Substitutions in a nanobody against a bacterial peptidase

Target, a bacterial peptidase (possibly a single domain of it): MIVKIKHAGLRRFWETEQTKGLNPVWIEKFRRILFALDLAANPTDMDFPGFRLHALKRELAGFYAVDVSGNWRIIFRFEEGNTTDIDLIDYH

Starting nanobody, numbered sequentially like the target: QVQLVESGGGLVQAGGSLRLSCAASGFTSSFRDGAWYRQAPGKEREWVAAIDRTGSLIKYADSVKGRFTISRDNAKNTVYLQMNSLKPEDTAVYYCYVRYSEHYWGQGTQVTVSA

Folding the sequences together gives this model.
Amino acid sequence: MIVKIKHAGLRRFWETEQTKGLNPVWIEKFRRILFALDLAANPTDMDFPGFRLHALKRELAGFYAVDVSGNWRIIFRFEEGNTTDIDLIDYH
Amino acid sequence: QVQLVESGGGLVQAGGSLRLSCAASGFTSSFRDGAWYRQAPGKEREWVAAIDRTGSLIKYADSVKGRFTISRDNAKNTVYLQMNSLKPEDTAVYYCYVRYSEHYWGQGTQVTVSA
């Protein structure tokens, strides 16, 4: 289950379906990613076509990423079988 | 008062079928996401199947894929689990889950599959 969303816009969207502060083109992708994150208990549960799941390194070691568009990614980590520290970042 | 009422559990022989229902009452709107979880004795609760608000996103655990079907009836505010080709390994308490702004859980219904 999703325990914590760090990104305020994604948190508001997940909790209330309000889209303020989010790119409208990406809303359906966010819905698909968040739906999967709420179900996931381990990284392989996030391995869907088009997500391009991968582990991050260095300063983000322990995080995983899925693609949103371009350099934009949703990042997250697992804690006790839950997804947490969910954030939307521009990762180069 | 809001509540989830599960039904359709019971005892069935291996190879048999059951249909679980979970009616969400006391709510003014349809639930967003619906899911079924199960918990066998001495094990942690595990996810089985999930469906989004429109039915366009459906996901199954690998252990039930091809045998179980989740569906929803928004007019009845109900989520269903059709369980076919049941195995003794499917024996568990099955919990309904629905999400609005908050998370709601049913009390669970026992499914027992005899060899």
């Amino acid at each position: 289950m999703i325990v914590k969303i760090k990104h305020a816009g994604l948190r508001r969207f997940w909790e209330t379906e309000q889209t303020k502060g989010l790119n409208p083109v990406w809303i359906e992708k966010f819905r698909r990613i968040l739906f999967a994150l709420d179900l996931a208990a381990n990284p392989t549960d996030m391995d869907f076509p088009g997500f391009r799941l991968h582990a991050l390194k260095r300063e983000l070691a322990g995080f995983y990423a899925v693609d949103v568009s371009g350099n934009w990614r949703i990042i997250f980590r697992f804690e006790e079988g839950n997804t947490t520290d969910i954030d939307l970042i521009d990762y180069h | 008062q809001v509540q989830l009422v599960e039904s359709g559990g019971g005892l069935v022989q291996a190879g048999g079928s059951l249909r679980l229902s979970c009616a969400a009452s006391g709510f003014t709107s349809s639930f967003r996401d619906g899911a079924w979880y199960r918990q066998a004795p001495g094990k942690e609760r595990e996810w089985v199947a999930a469906i989004d608000r429109t039915g366009s996103l459906i996901k199954y655990a690998d252990s039930v894929k091809g045998r179980f079907t989740i569906s929803r009836d928004n007019a009845k505010n109900t989520v269903y689990l059709q369980m076919n080709s049941l195995k003794p390994e499917d024996t568990a308490v099955y919990y309904c889950y629905v999400r609005y702004s908050e998370h709601y859980w049913g009390q669970g219904t026992q499914v027992t599959v005899s060899a």

All structures and outcomes here come from computational prediction, and none was measured in an experiment.

Trial 1, D52->W + Y97->H, was predicted to bind much more weakly than the starting sequence. Binder D52 in CDR2 had rested against target F35, while Y97 in CDR3 had packed on target M1 and hydrogen-bonded to D38. The variant could not be placed reliably, leaving either substitution a possible cause.

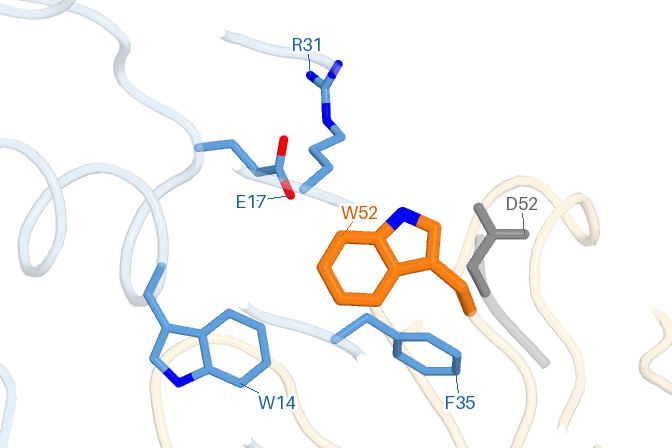
D52->W near target W14, E17, R31 and F35, with the old side chain gray, the new one orange and target residues blue. Each close-up shows one of several predicted models, with close polar atoms joined by dashes; the text follows the consensus of the predictions, so the two can differ.

In trial 2, R53->L was predicted to weaken binding. This CDR2 arginine had sat near the like charge of target R31. Leucine should have removed that repulsion, yet it gave no dependable pose, and the contacts did not explain the loss.

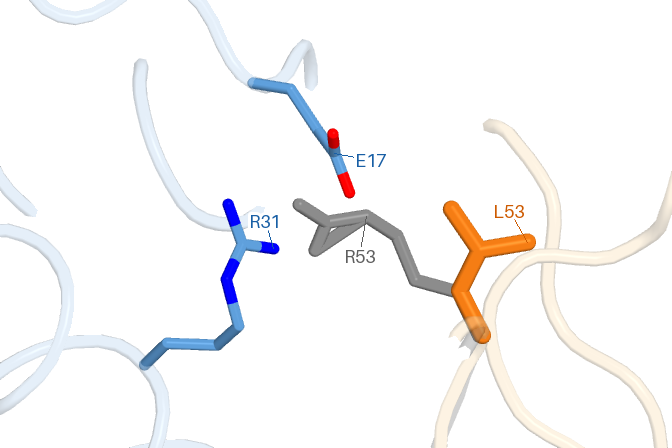
R53->L, laid onto the earlier pose, with target E17 and R31.

Trial 3 combined D33->N + R99->K + Y100->D + H103->Y and was predicted to bind more tightly, becoming the parent sequence. In CDR3, H103 had only grazed target D38, whereas tyrosine packed on M1 and D38 and hydrogen-bonded to D38 and the I2 backbone. Binder N33 stayed on target F35, K99 stayed on W14 without arginine's backbone hydrogen bond, and D100 brushed W14 and E15. Binder R32 also gained a hold on target W14. No substitution could be credited alone.

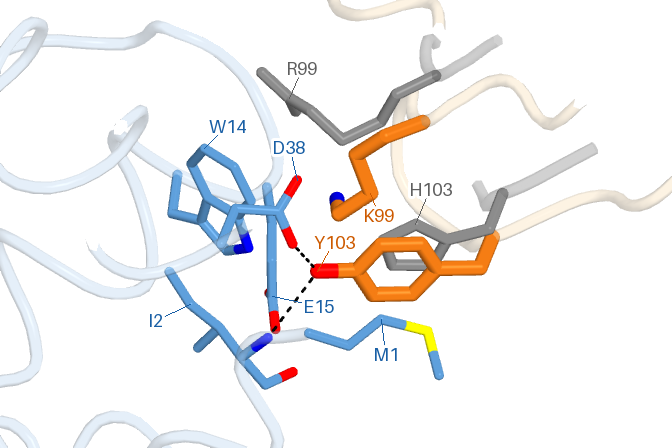
H103->Y and R99->K with target M1, I2, W14, E15 and D38.

Trial 4, S101->H, left predicted binding essentially unchanged and was not kept. Both side chains only skimmed target E15 from CDR3.

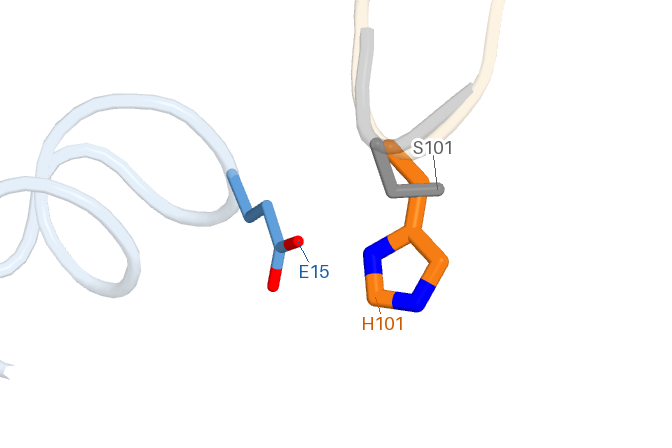
S101->H beside target E15.

With S30->P + Y103->N, trial 5 was predicted to bind more tightly and became the parent sequence. The contacts offered little explanation: asparagine gave up tyrosine's interactions with target M1, I2 and D38, although binder Y97 regained packing on M1. Neither residue at position 30 touched the target steadily, but proline may have stiffened CDR1.

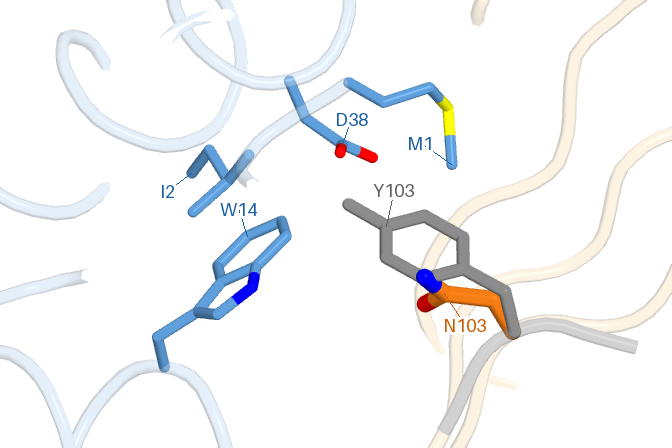
Y103->N with target M1, I2, W14 and D38.

Trial 6, S101->H + E102->G + N103->Y, was predicted to bind more tightly and was carried forward. The restored tyrosine packed on target M1 and W14 and hydrogen-bonded to W14, where asparagine had made no lasting contact. Binder H101 grazed target E15 and T16, and position 102 stayed clear of the target. Aromatic packing may have helped, as may a change in loop shape from glycine.

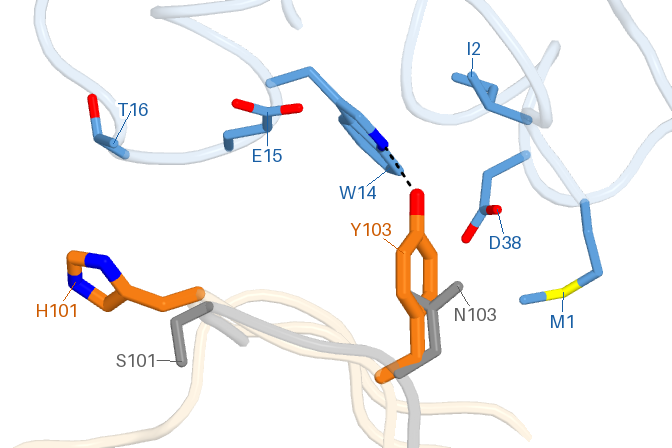
N103->Y and S101->H with target M1, I2, W14, E15, T16 and D38.

For trial 7, P30->S + K99->R + H101->S + Y103->R, predicted binding was much weaker. Binder R99 still packed on target W14 but lacked the backbone hydrogen bond that lysine made in this parent. S101 lost its light contacts, and R103 exchanged tyrosine's interactions for a hydrogen bond to the target I2 backbone. Position 30 remained out of contact. The loss could not be assigned to one substitution.

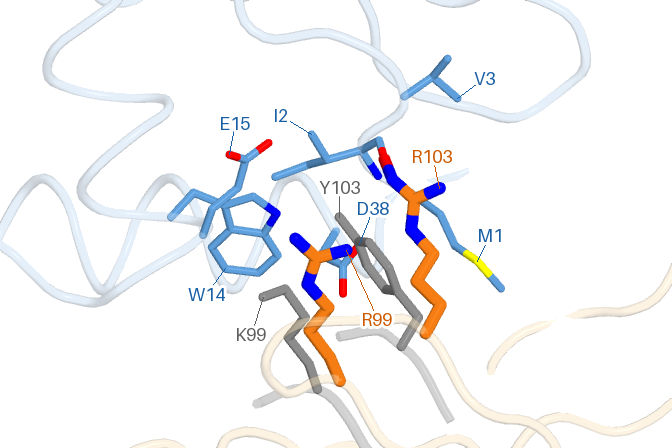
Y103->R and K99->R with target M1, I2, V3, W14, E15 and D38.

Trial 8 made Y103->R alone, which was predicted to bind more tightly and became the parent sequence. Arginine gave up target W14 but kept packing on M1, hydrogen-bonded to the I2 backbone and formed a salt bridge with D38. Its long, positively charged side chain apparently suited a site with both a methionine and an acid. The loss in trial 7 therefore probably involved the accompanying reversions.

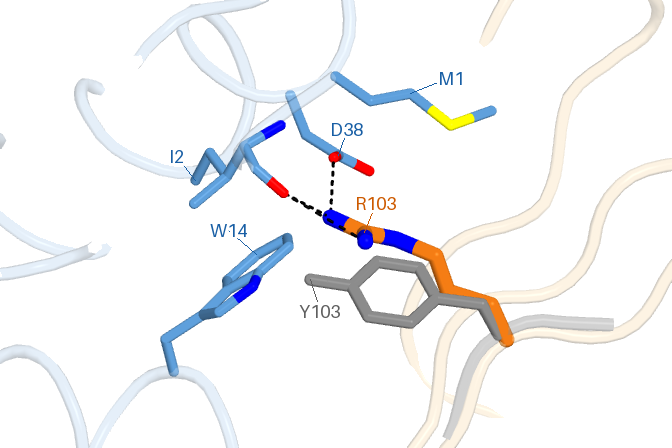
Y103->R with target M1, I2, W14 and D38.

Trial 9, A50->P + R53->F, was predicted to bind much more weakly. In CDR2, position 50 moved from target F35 and L39 to L39 and F48, and phenylalanine lost the salt bridge that R53 now made with target E17. The pose shifted, bringing binder R32 near the like charge of target R31 and pulling binder W47 off L39 and D52 off F35. Proline may have distorted its strand.

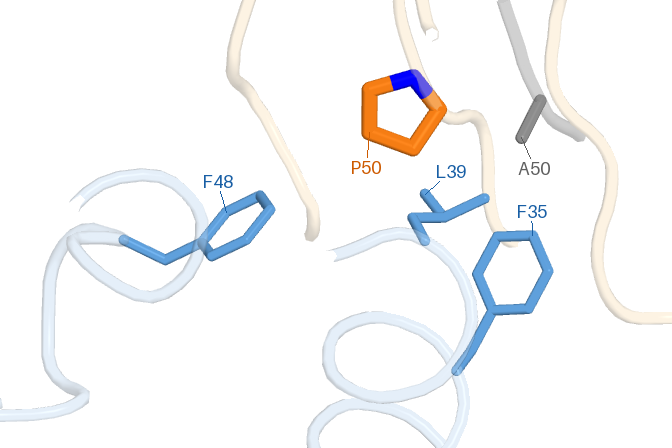
A50->P with target F35, L39 and F48.

In trial 10, L57->V sharply weakened predicted binding. This CDR2 leucine had packed on target R32 and F35, and the variant had no reliable pose. Valine is also hydrophobic, so its shorter reach or different branching was the likely problem.

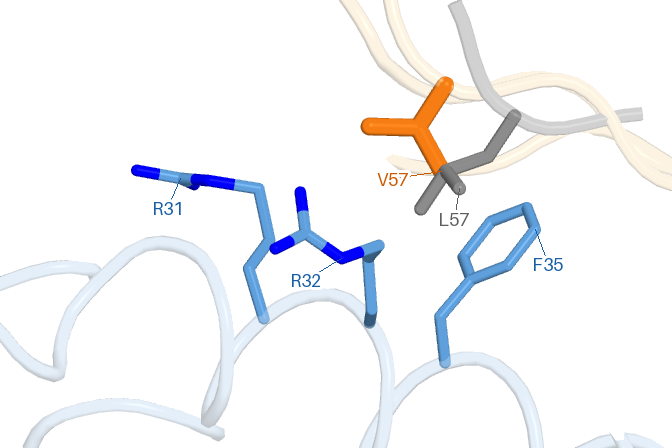
L57->V with target R31, R32 and F35.

Trial 11, D52->N, was also predicted to bind much more weakly. Asparagine preserved the packing on target F35 but lost the salt bridge that aspartate made with target R31 in this parent. Since the side chains are nearly the same shape, the negative charge appeared to be what mattered.

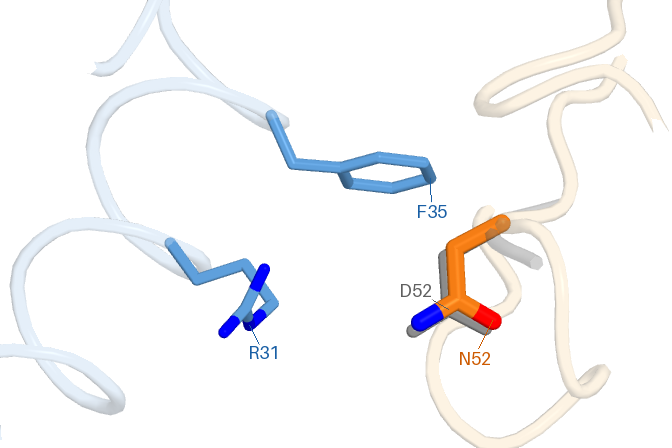
D52->N with target R31 and F35.

P30->S + L57->Y + D100->F + H101->S, in trial 12, gave much weaker predicted binding. Binder Y57 kept target F35 but traded R32 for F48, S101 lost histidine's packing on T16, and framework W47 came off target D45. F100 removed a like charge near target E17 but made no steady contact, nor did S30. As in trial 7, positions 30 and 101 had reverted together, so their effects could not be separated.

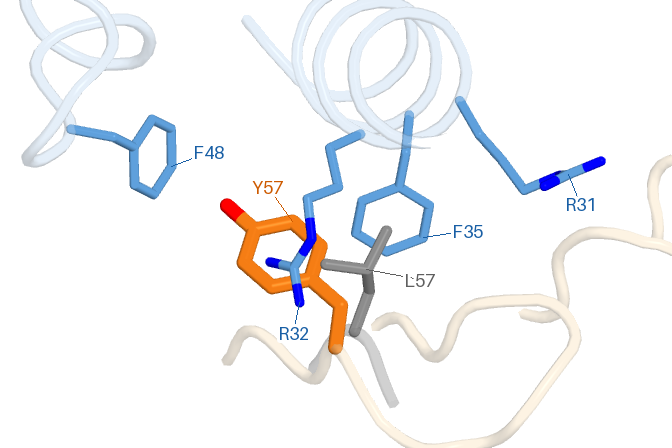
L57->Y with target R31, R32, F35 and F48.

Trial 13, R53->Y + K59->N, was predicted to bind far more weakly, with no trustworthy pose. It removed the arginine paired with target E17 and shortened the CDR2 lysine that had lain on target L39 and F48. Lysine's long hydrocarbon segment can cover such nonpolar surface, which asparagine probably could not.

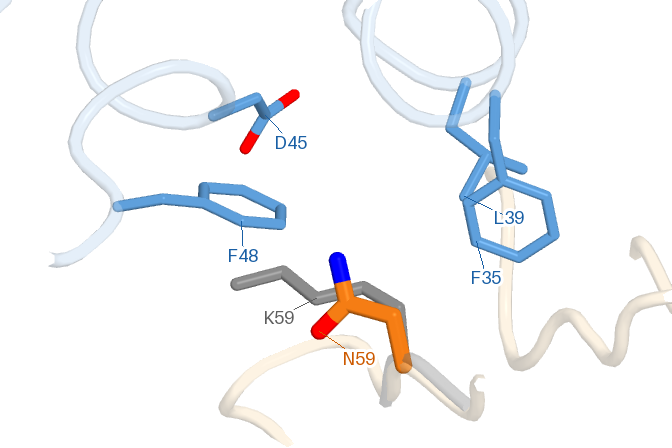
K59->N, laid onto the earlier pose, with target F35, L39, D45 and F48.

In trial 14, A50->W + I51->V + D52->F + D100->V was predicted to bind much more weakly and could not be placed with confidence. Binder A50 had packed on target F35 and L39, I51 had grazed F35, and D100 had sat near E17. Large rings at 50 and 52 may have crowded the target helix, and D52's pairing with target R31 was no longer possible.

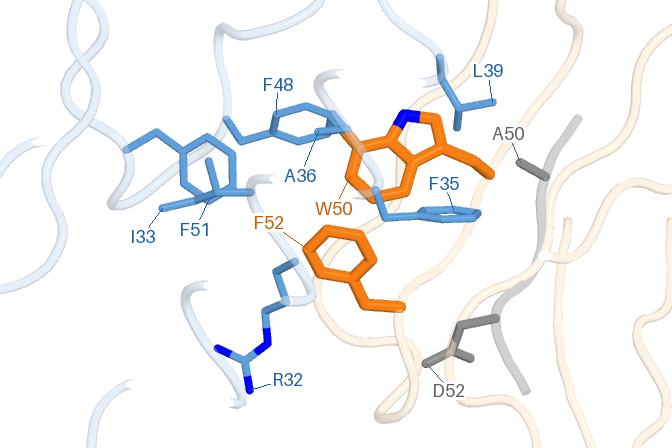
A50->W and D52->F with target R32, F35, A36, L39 and F48.

Trial 15, R53->Y + L57->N + K59->F + Y97->N, was predicted to bind far more weakly. Binder Y53 replaced the salt bridge with hydrogen bonds to target E17 and R31, N57 added one to target R32, and F59 spread across target R32, F35, A36, L39 and F48. However, binder N97 lost target M1 and D38, W47 left D45, and K99 lost its bond to the W14 backbone. The broader CDR2 contact apparently did not compensate.

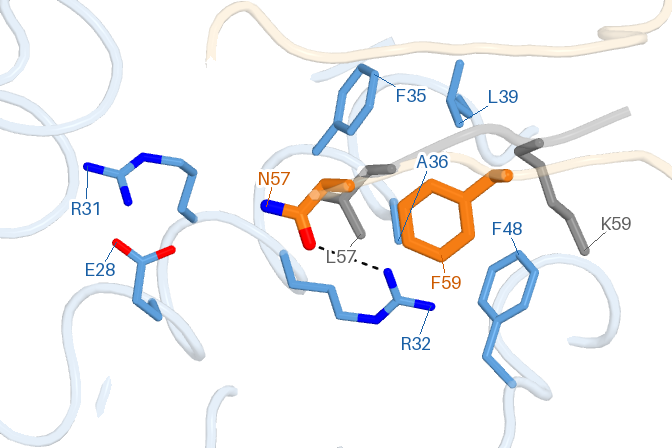
K59->F and L57->N with target R31, R32, F35, A36, L39 and F48.

With S56->G + D100->E + R103->V, trial 16 showed a large drop in predicted binding. Glycine removed a CDR2 hydrogen bond to target R31, and valine lost arginine's contacts with target M1, I2 and D38. Binder E100 only brushed target E15, and W47 again left D45. The lost polar interactions were plausible causes, though none was tested alone.

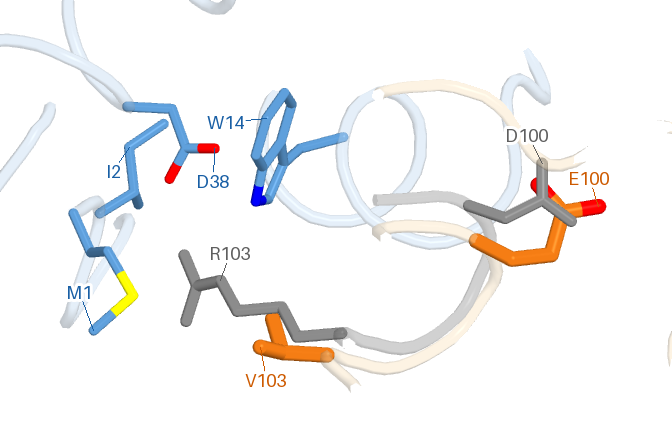
R103->V and D100->E with target M1, I2, W14 and D38.

Trial 17, R32->K in binder CDR1, was predicted to bind much more weakly. Lysine kept the packing and backbone hydrogen bond at target W14 but lost both packing and salt bridge at E17, and binder W47 came off target D45. Arginine's broader guanidinium group seemed necessary to span W14 and E17.

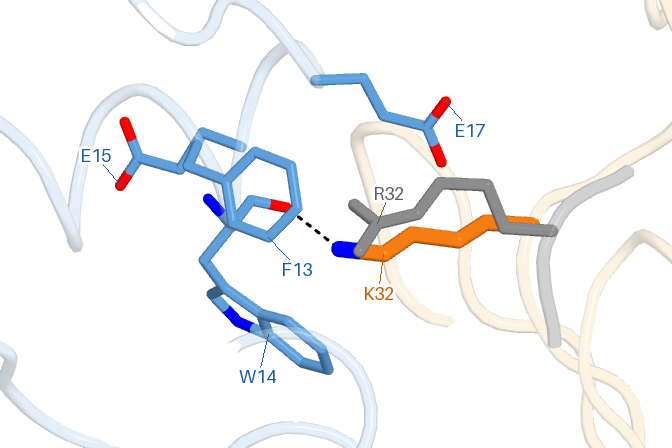
Binder R32->K with target F13, W14, E15 and E17.

In trial 18, R53->K weakened predicted binding. Lysine retained the salt bridge with target E17, and binder D100 no longer sat near that like charge, so the contacts did not account for the decline. Arginine's hydrogen-bonding geometry may have fitted better.

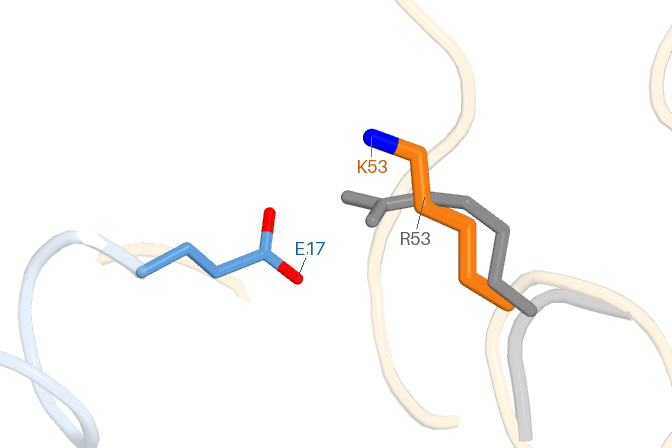
R53->K beside target E17.

The best design overall came from trial 8 and was predicted to bind much more tightly than the start, with a confidently modelled interface. It carried S30->P + D33->N + R99->K + Y100->D + S101->H + E102->G + H103->R.

Final sequence: QVQLVESGGGLVQAGGSLRLSCAASGFTSPFRNGAWYRQAPGKEREWVAAIDRTGSLIKYADSVKGRFTISRDNAKNTVYLQMNSLKPEDTAVYYCYVKDHGRYWGQGTQVTVSA

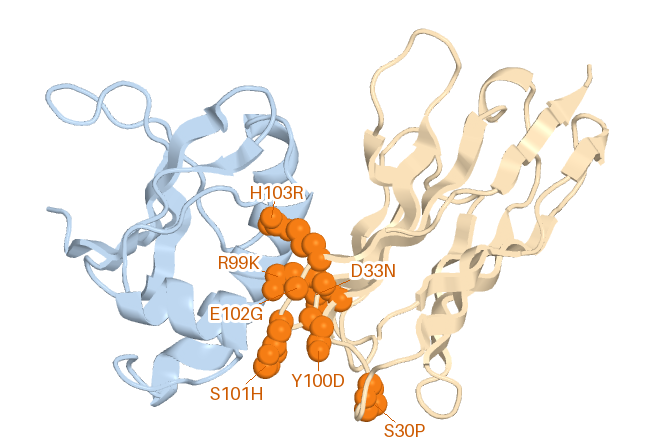
The final complex, with the target pale blue, the binder pale orange and side chains that differ from the start as orange spheres.

The predictions favored a binder that covers the target's nonpolar F35, L39 and F48 and pairs with the charges around them. Binder N33, W47, A50, L57 and K59 supplied that cover, with leucine preferred to valine at 57. Small alanine at 50 and long lysine at 59 were replaced only in combinations, all unfavorable. Target R31 called for a negative charge at binder 52, supported by a hydrogen bond from S56. Target E17 favored arginines at binder 32 and 53, and target D38 an arginine at 103 beside the hydrogen-bonding Y97. Binder Y37, Y97, R103 and W105 packed on target M1, binder R32 and K99 held target W14, and W47 reached target D45.

The predictions argued against neutralizing binder D52, shortening L57, or exchanging the arginines at 32 and 53 even for lysine. With less certainty, they also disfavored proline or bulk at 50, aromatic rings at 52 and 53, and reverting P30 and H101 together.